User: How does this 88-residue minibinder sit on its target, a bacterial VOC family protein?

Target: MTIEMNRSLPRPPGHHTLTPGFSVPQAAKVISFLQKAFGAEVVERYDGPNTAVFHAELRIGDSVVMLGDSMPDHPAMPASLSLYVDRGAAVDETYARALAAGATSVTEPKNQFYGYRSACVTDVGGNRWTICAVVEQLSKEDIAKRMQDMKP

Starting design: SIKEELLKAVEKYIEEVETKELPTERIIEILEIIKDYLKAYGDPSFSDILQAVEMLIKGLNAPYAKDDPNAKENLLKLLKRIRRRLKQ

A model of the two together, with the target as the first chain:
């Protein structure tokens, strides 16, 4: 068997250069939220006693996220993540599903001056999700002009 | 090879899990051994499994998991996941 040092070997699908992992209180509720709000699919799940979840691996779109219950020696470490959806209307739809699944609104859907439509929620485990889509293709000059027009 | 040694260990532990009653301490011991093999194997396509092993060890060492009814099933599932990945 030859060790390959001169070119990359493939990773499993969904394992990108950064693959998020986070610990949350009541991970079972966060998993249910991710399924309802973001269409997450459980790939692997290892439960502990009662409703505890030692470890879970979920697929959201083309990406995998990993999570489990926080513990005294592995405390809750809330994440702040961006979730890119495929169009502006999907931002509003995903935001509405997130609220229906128990998230708290941080920012309602809005077209930002830099060409994104975005919304922000906090999930039931304390993670912050910025739901966004590109809705305008802007040059640096376009953005700079808009910033000038935003003067008080 | 380390791949062959890992597969041998996995097959051995699958049989042990399927044929014996295992106290939590033995389950943790097996997980620790598997963790060491996965680190020595060093294949990045197993990084997800290595993290799962580490989190199971951490969970089973928590006081509330003393009599975890899922411990044996979780270990078996993990061992079969490793075997399946090695045969790809």
């Amino acid at each position: 068997m030859t060790i390959e040092m001169n070119r990359s070997l493939p990773r499993p699908p969904g394992h990108h250069t950064l693959t998020p992992g986070f610990s949350v209180p009541q991970a079972a509720k966060v998993i249910s939220f991710l399924q309802k709000a973001f269409g997450a699919e459980v790939v692997e799940r290892y439960d502990g006693p009662n409703t505890a979840v030692f470890h879970a691996e979920l697929r959201i779109g083309d990406s995998v996220v990993m999570l489990g219950d926080s513990m005294p020696d592995h405390p809750a470490m809330p994440a702040s993540l961006s979730l890119y959806v495929d169009r502006g209307a999907a931002v509003d739809e995903t935001y509405a599903r997130a609220l229906a699944a128990g998230a708290t609104s941080v920012t309602e859907p809005k077209n930002q001056f830099y060409g994104y439509r975005s919304a922000c929620v906090t999930d039931v485990g304390g993670n912050r999700w910025t739901i966004c889509a590109v809705v305008e293709q802007l040059s640096k000059e376009d953005i700079a002009k808009r910033m000038q027009d935003m003067k008080p | 090879s380390i791949k062959e040694e890992l597969l041998k260990a996995v097959e051995k532990y699958i049989e042990e899990v399927e044929t014996k009653e295992l106290p939590t301490e033995r389950i943790i011991e097996i997980l620790e051994i598997i963790k060491d093999y996965l680190k020595a194997y060093g294949d990045p396509s197993f990084s997800d499994i290595l993290q799962a092993v580490e989190m199971l060890i951490k969970g089973l060492n928590a006081p509330y998991a003393k009599d975890d009814p899922n411990a044996k099933e979780n270990l078996l599932k993990l061992l079969k996941r490793i075997r399946r990945r090695l045969k790809q």

Advisor: The binder's third and fourth helices and their connecting loop lie against target strands bearing Glu44, Tyr46, Phe54, His55 and Glu57, and reach the target's loop from Met71 to His74. All structures, and all verdicts on whether binding rises, falls or holds, are computed rather than measured.

User: What happens with Ser45Arg, Leu78Gln and Arg81Thr in the binder?

Advisor: A large predicted loss, with no reliable placement. Leu78 rests on target Tyr46, while Arg81 hydrogen-bonds to it and forms salt bridges with Glu44 and Glu57. Short, neutral threonine probably cannot substitute. The starting design remains the baseline.

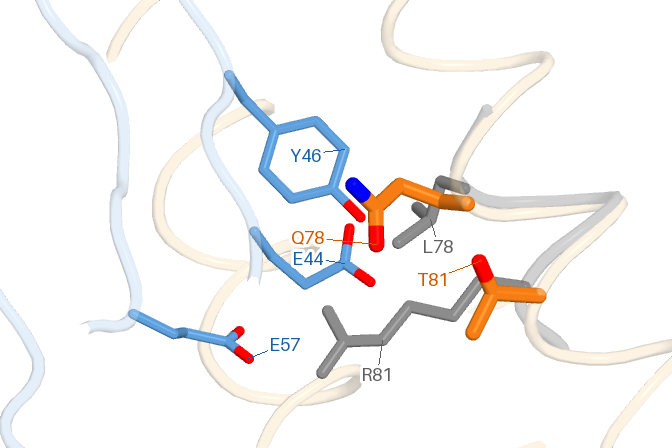
Arg81Thr and Leu78Gln near Glu44, Tyr46 and Glu57, with old side chains gray, new ones orange and target residues blue. Only one of the repeated predictions is pictured each time, with dashes for its possible hydrogen bonds; the text follows the consensus of the predictions, so the two can differ.

User: And Ala62Ile with Leu78Ile?

Advisor: This is a better predicted binder and becomes the baseline. Ala62 has no lasting contact, whereas isoleucine reaches target Met71 and Pro72, plausibly burying more nonpolar surface. Ile78 keeps leucine's contact with target Tyr46.

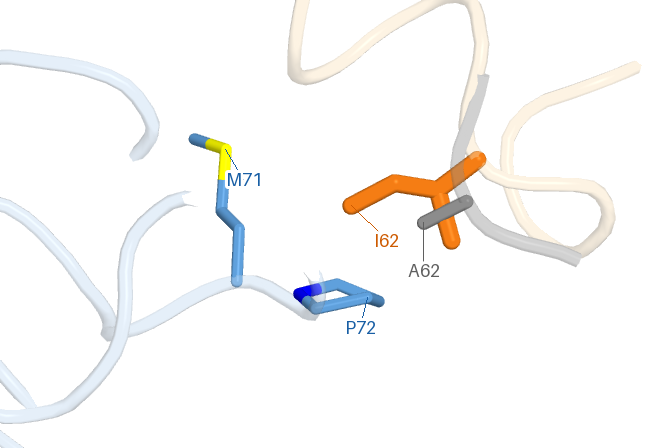
Ala62Ile beside target Met71 and Pro72.

User: What about Tyr41Arg and Lys77Asp?

Advisor: The predicted loss is large, and the complex becomes uncertain. Tyr41 contacts target Met1; Lys77 lies along target Tyr46 and hydrogen-bonds to the Arg45 backbone. Aspartate probably lacks both the reach and the hydrogen-bond donor.

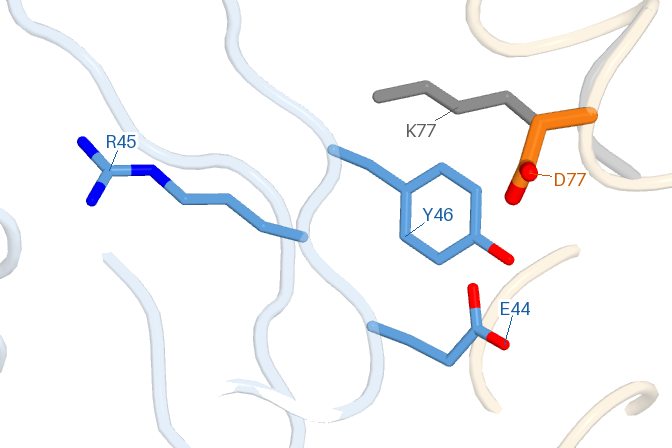
Lys77Asp near target Glu44, Arg45 and Tyr46.

User: Ser47Trp with Ala52Gln?

Advisor: A much poorer predicted binder, without a dependable pose. Ser47 only grazes target Pro12, and the binder's Ala52 nestles against target Tyr46 and His55. Either larger side chain could crowd the interface.

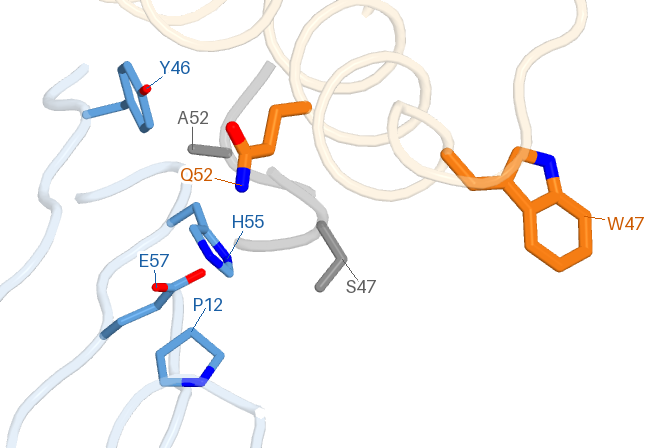
Ala52Gln and Ser47Trp with target Pro12, Tyr46, His55 and Glu57.

User: How do Leu56Tyr and Ile78Val fare?

Advisor: They bring a large predicted loss and an unresolved binding position. Both original residues touch target Tyr46, and Leu56 also meets Phe54. Tyrosine may be too bulky, or valine too short.

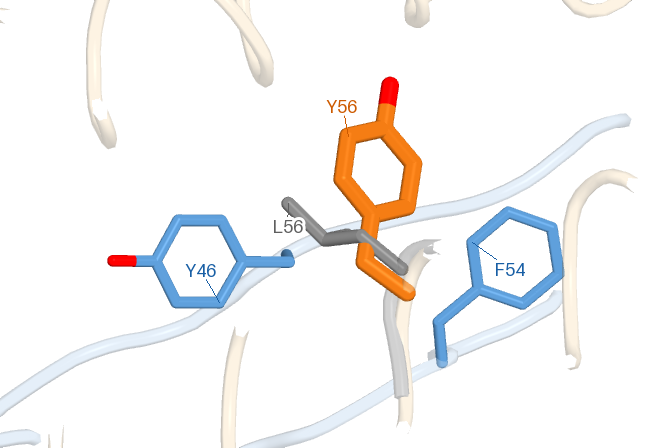
Leu56Tyr beside target Tyr46 and Phe54.

User: And Lys58Arg plus Asn70Thr?

Advisor: The mutant is a poorer predicted binder. Arginine preserves the salt bridge to target Asp73 and adds contact with Met71. Threonine gives up asparagine's hydrogen bond to the target's Gly48 backbone for one to Asp47, possibly a less favorable anchor.

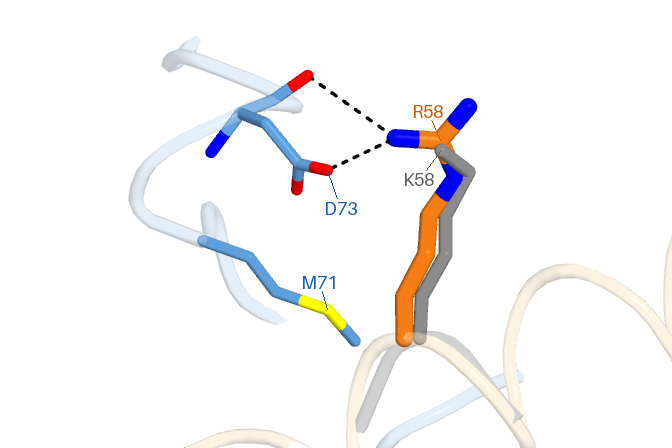
Lys58Arg with target Met71 and Asp73.

User: What do Gln51His, Lys58Met and Ala65Tyr do?

Advisor: Together they give a predicted loss. Tyr65 extends its contact from target Pro49 to Ala52 and Phe54. However, His51 largely withdraws from target His55 and Met66, and Met58 trades the Asp73 salt bridge for packing, which may outweigh that.

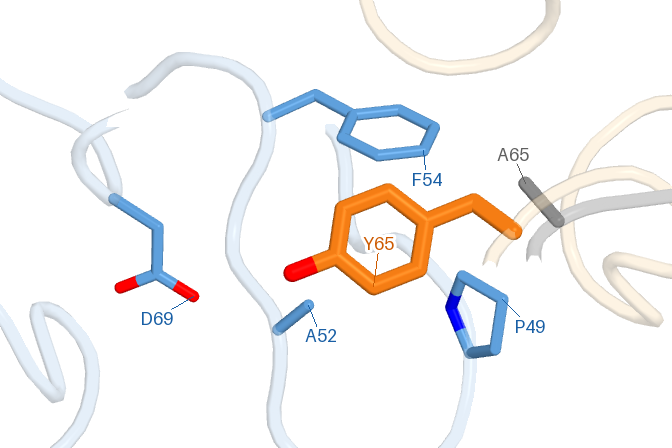
Ala65Tyr near target Pro49, Ala52 and Phe54.

User: Lys58Leu with Gly59Ser?

Advisor: A large predicted loss. Leucine contacts target Met71 and His74 but cannot pair with Asp73, and serine now presses on target Phe54. The binder's Met55, Ile62 and Ala65 lose contacts, suggesting a shifted fit.

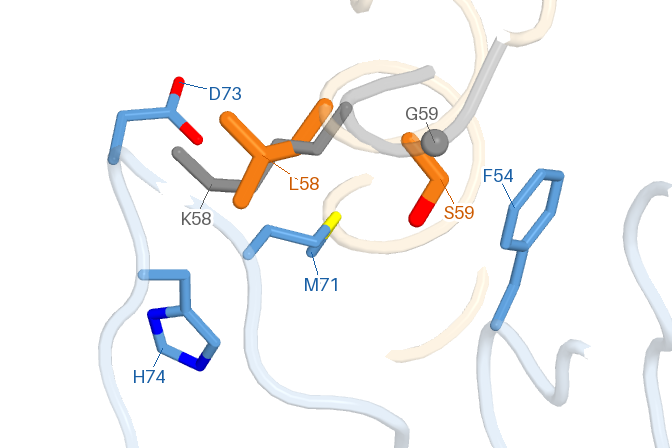
Lys58Leu and Gly59Ser among target Phe54, Met71, Asp73 and His74.

User: What about Ser45Gly, Leu56Ile and Asp68Asn?

Advisor: These yield a predicted gain, and all enter the baseline. Gly45 makes a backbone hydrogen bond with target Pro10. Asn68 stays against target Gly48 and Pro49, and its amide, a donor unlike aspartate, adds a bond to the Asp47 backbone. Ile56 keeps target Tyr46 but leaves Phe54. The new bonds may explain the gain.

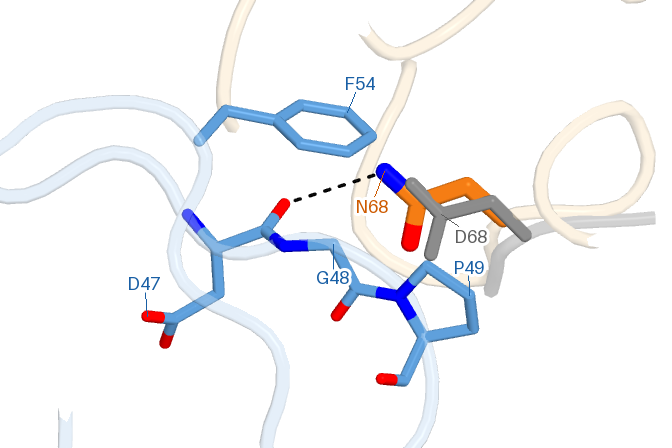
Asp68Asn beside target Asp47, Gly48 and Pro49.

User: And Ala52Gly with Tyr64Ile?

Advisor: A poorer predicted binder results. Without its methyl group, binder position 52 loses target Tyr46 and scarcely meets His55, while Ile64 only brushes target Pro49. Arg81 also loses its hydrogen bond to target Tyr46, so the fit seems looser.

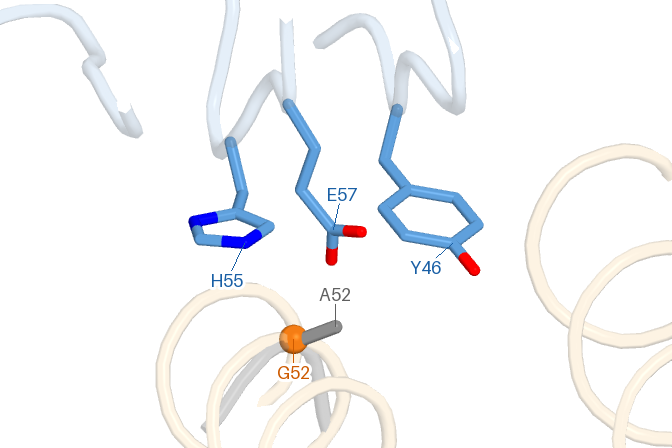
Ala52Gly near target Tyr46, His55 and Glu57.

User: How about Gly59Val and Asn74His?

Advisor: The mutant shows a large predicted loss and no trustworthy pose. Asn74 touches target Tyr46 and bonds to the Asp47 backbone, an arrangement histidine may not match. Valine could also crowd target Phe54, which even serine reaches.

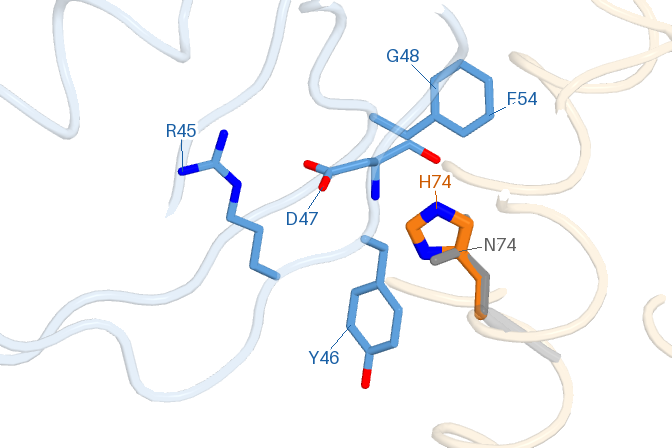
Asn74His near target Tyr46, Asp47 and Gly48.

User: Ser47Leu and Ile78Thr?

Advisor: This is a far poorer predicted binder. Leu47 finds no stable partner, and smaller, polar Thr78 hardly reaches target Tyr46. That ring probably needs fuller nonpolar cover.

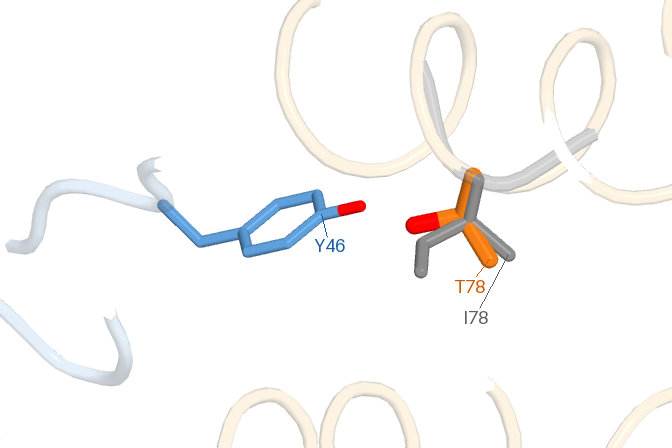
Ile78Thr beside target Tyr46.

User: What happens with Phe46Leu and Lys58Glu?

Advisor: There is a predicted gain, making this the baseline. Leu46 reaches target Leu9, which phenylalanine does not hold, and the binder's Asp43 bonds to that residue's backbone. Glu58 replaces the salt bridge with hydrogen bonds to target His74 and the Asp73 backbone. These additions apparently outweigh the like charges of Glu58 and Asp73.

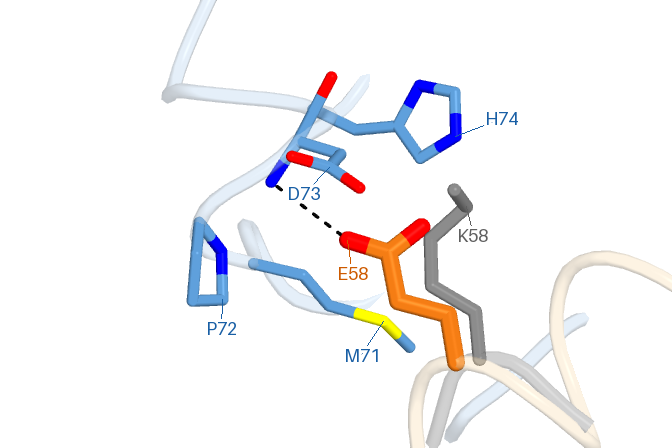
Lys58Glu with target Met71, Asp73 and His74.

User: And Asp48Tyr with Arg81Val?

Advisor: A large predicted loss, leaving the placement in doubt. Tyrosine removes a negative charge near target Glu57 but adds bulk, and valine cannot make arginine's salt bridges or its hydrogen bond to target Tyr46.

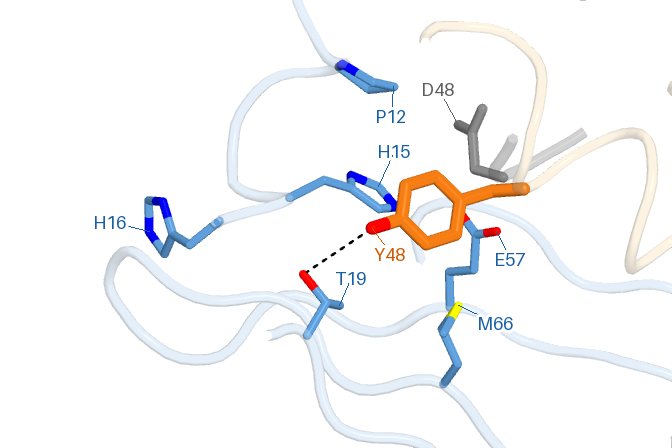
Asp48Tyr near target Pro12, His15, Glu57 and Met66.

User: Arg81Val with Arg84Lys?

Advisor: Again the predicted loss is large and the pose unreliable. Arg84 only skims target Glu44, and lysine keeps its charge, so losing Arg81 is the likelier cause.

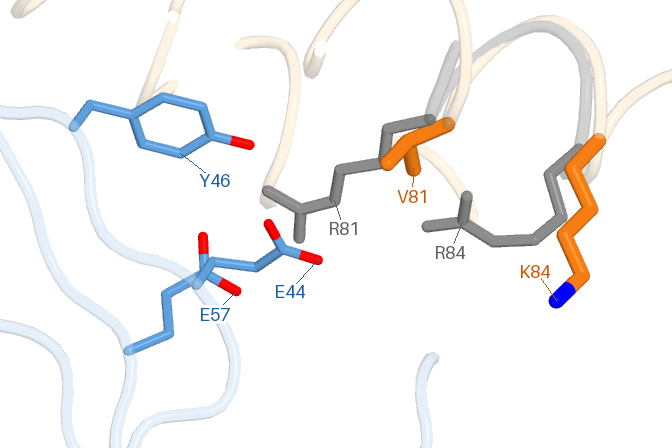
Arg81Val and Arg84Lys near target Glu44, Tyr46 and Glu57.

User: What about Leu60Phe, Ile78Leu and Leu86Phe?

Advisor: They make a poorer predicted binder. Leu78 still meets target Tyr46 and Phe86 gains target Leu9, but Phe60 loses leucine's hold on target Phe54, as does the binder's Ala65. The rigid ring may fit badly there.

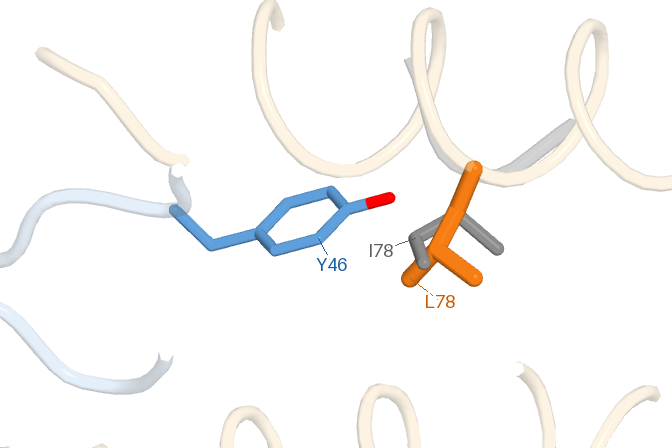
Ile78Leu beside target Tyr46.

User: Ile56Leu, Glu58Asn and Ala65Gln?

Advisor: The outcome is a predicted loss. Leu56 regains target Phe54, and Gln65 keeps alanine's partners. Shorter Asn58 bonds to target Asp73 but loses Met71 and His74, which may matter more than relieving the charge repulsion.

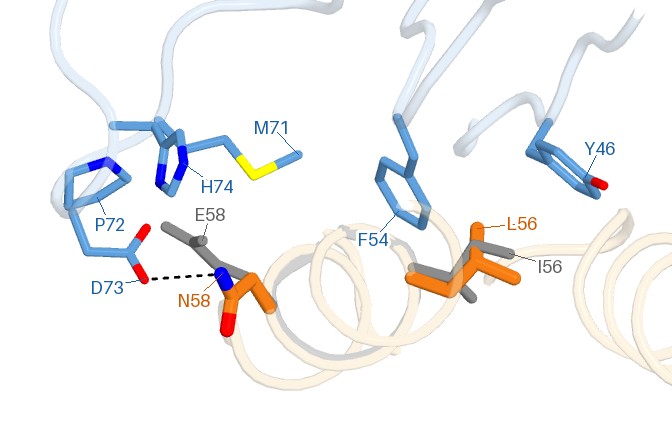
Glu58Asn and Ile56Leu with target Tyr46, Phe54, Met71, Asp73 and His74.

User: And Asp48Tyr, Gln51Arg and Lys77Pro?

Advisor: A much poorer predicted binder, with no credible docking. Proline cannot reproduce lysine's bond to the target's Arg45 backbone and may distort the fourth helix. Tyr48, or Arg51 in place of the glutamine against target His55 and Met66, could also crowd the surface.

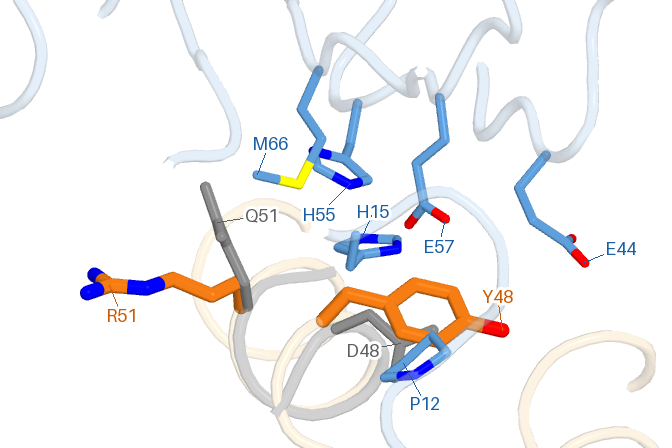
Asp48Tyr and Gln51Arg near target His15, His55, Glu57 and Met66.

User: Which design comes out best?

Advisor: The baseline carrying Ser45Gly, Phe46Leu, Leu56Ile, Lys58Glu, Ala62Ile, Asp68Asn and Leu78Ile. It is a far better predicted binder than the start, with a confidently modelled interface.

Final design: SIKEELLKAVEKYIEEVETKELPTERIIEILEIIKDYLKAYGDPGLSDILQAVEMIIEGLNIPYAKDNPNAKENLLKILKRIRRRLKQ

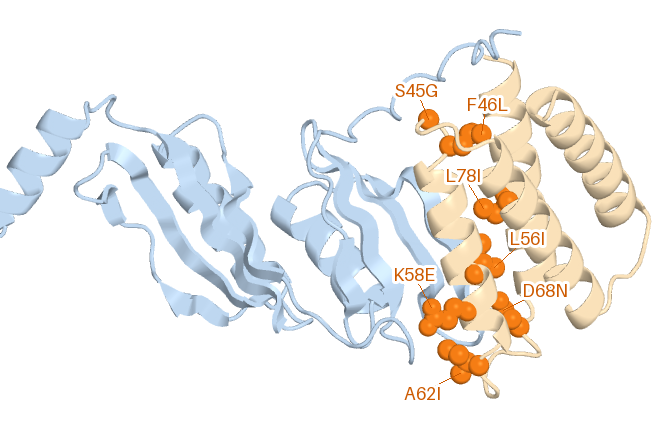
The final complex, with the target pale blue, the binder pale orange and changed side chains as orange spheres.

User: So what does this target want from a binder?

Advisor: Replacements always come in groups, so individual roles are inferred. The predictions favor surrounding target Tyr46 with the binder's small Ala52, nonpolar Ile56 and Ile78, and long Lys77, while Arg81 bridges target Glu44 and Glu57. Binder asparagines at 68, 70 and 74 suit the target backbone at Asp47 and Gly48.

Around that core, they favor the binder's Leu46 against target Leu9, Gln51 and Met55 against His55, Leu60 against Phe54, Tyr64 against Pro49, and Ile62 against Met71 and Pro72. At binder position 58, glutamate reaching target His74 appears an acceptable trade for the salt bridge.

The predictions argue against removing Arg81 or Lys77, shrinking position 78 or making it polar, resizing Ala52, and adding bulk at binder positions 47, 48, 56, 59 or 60.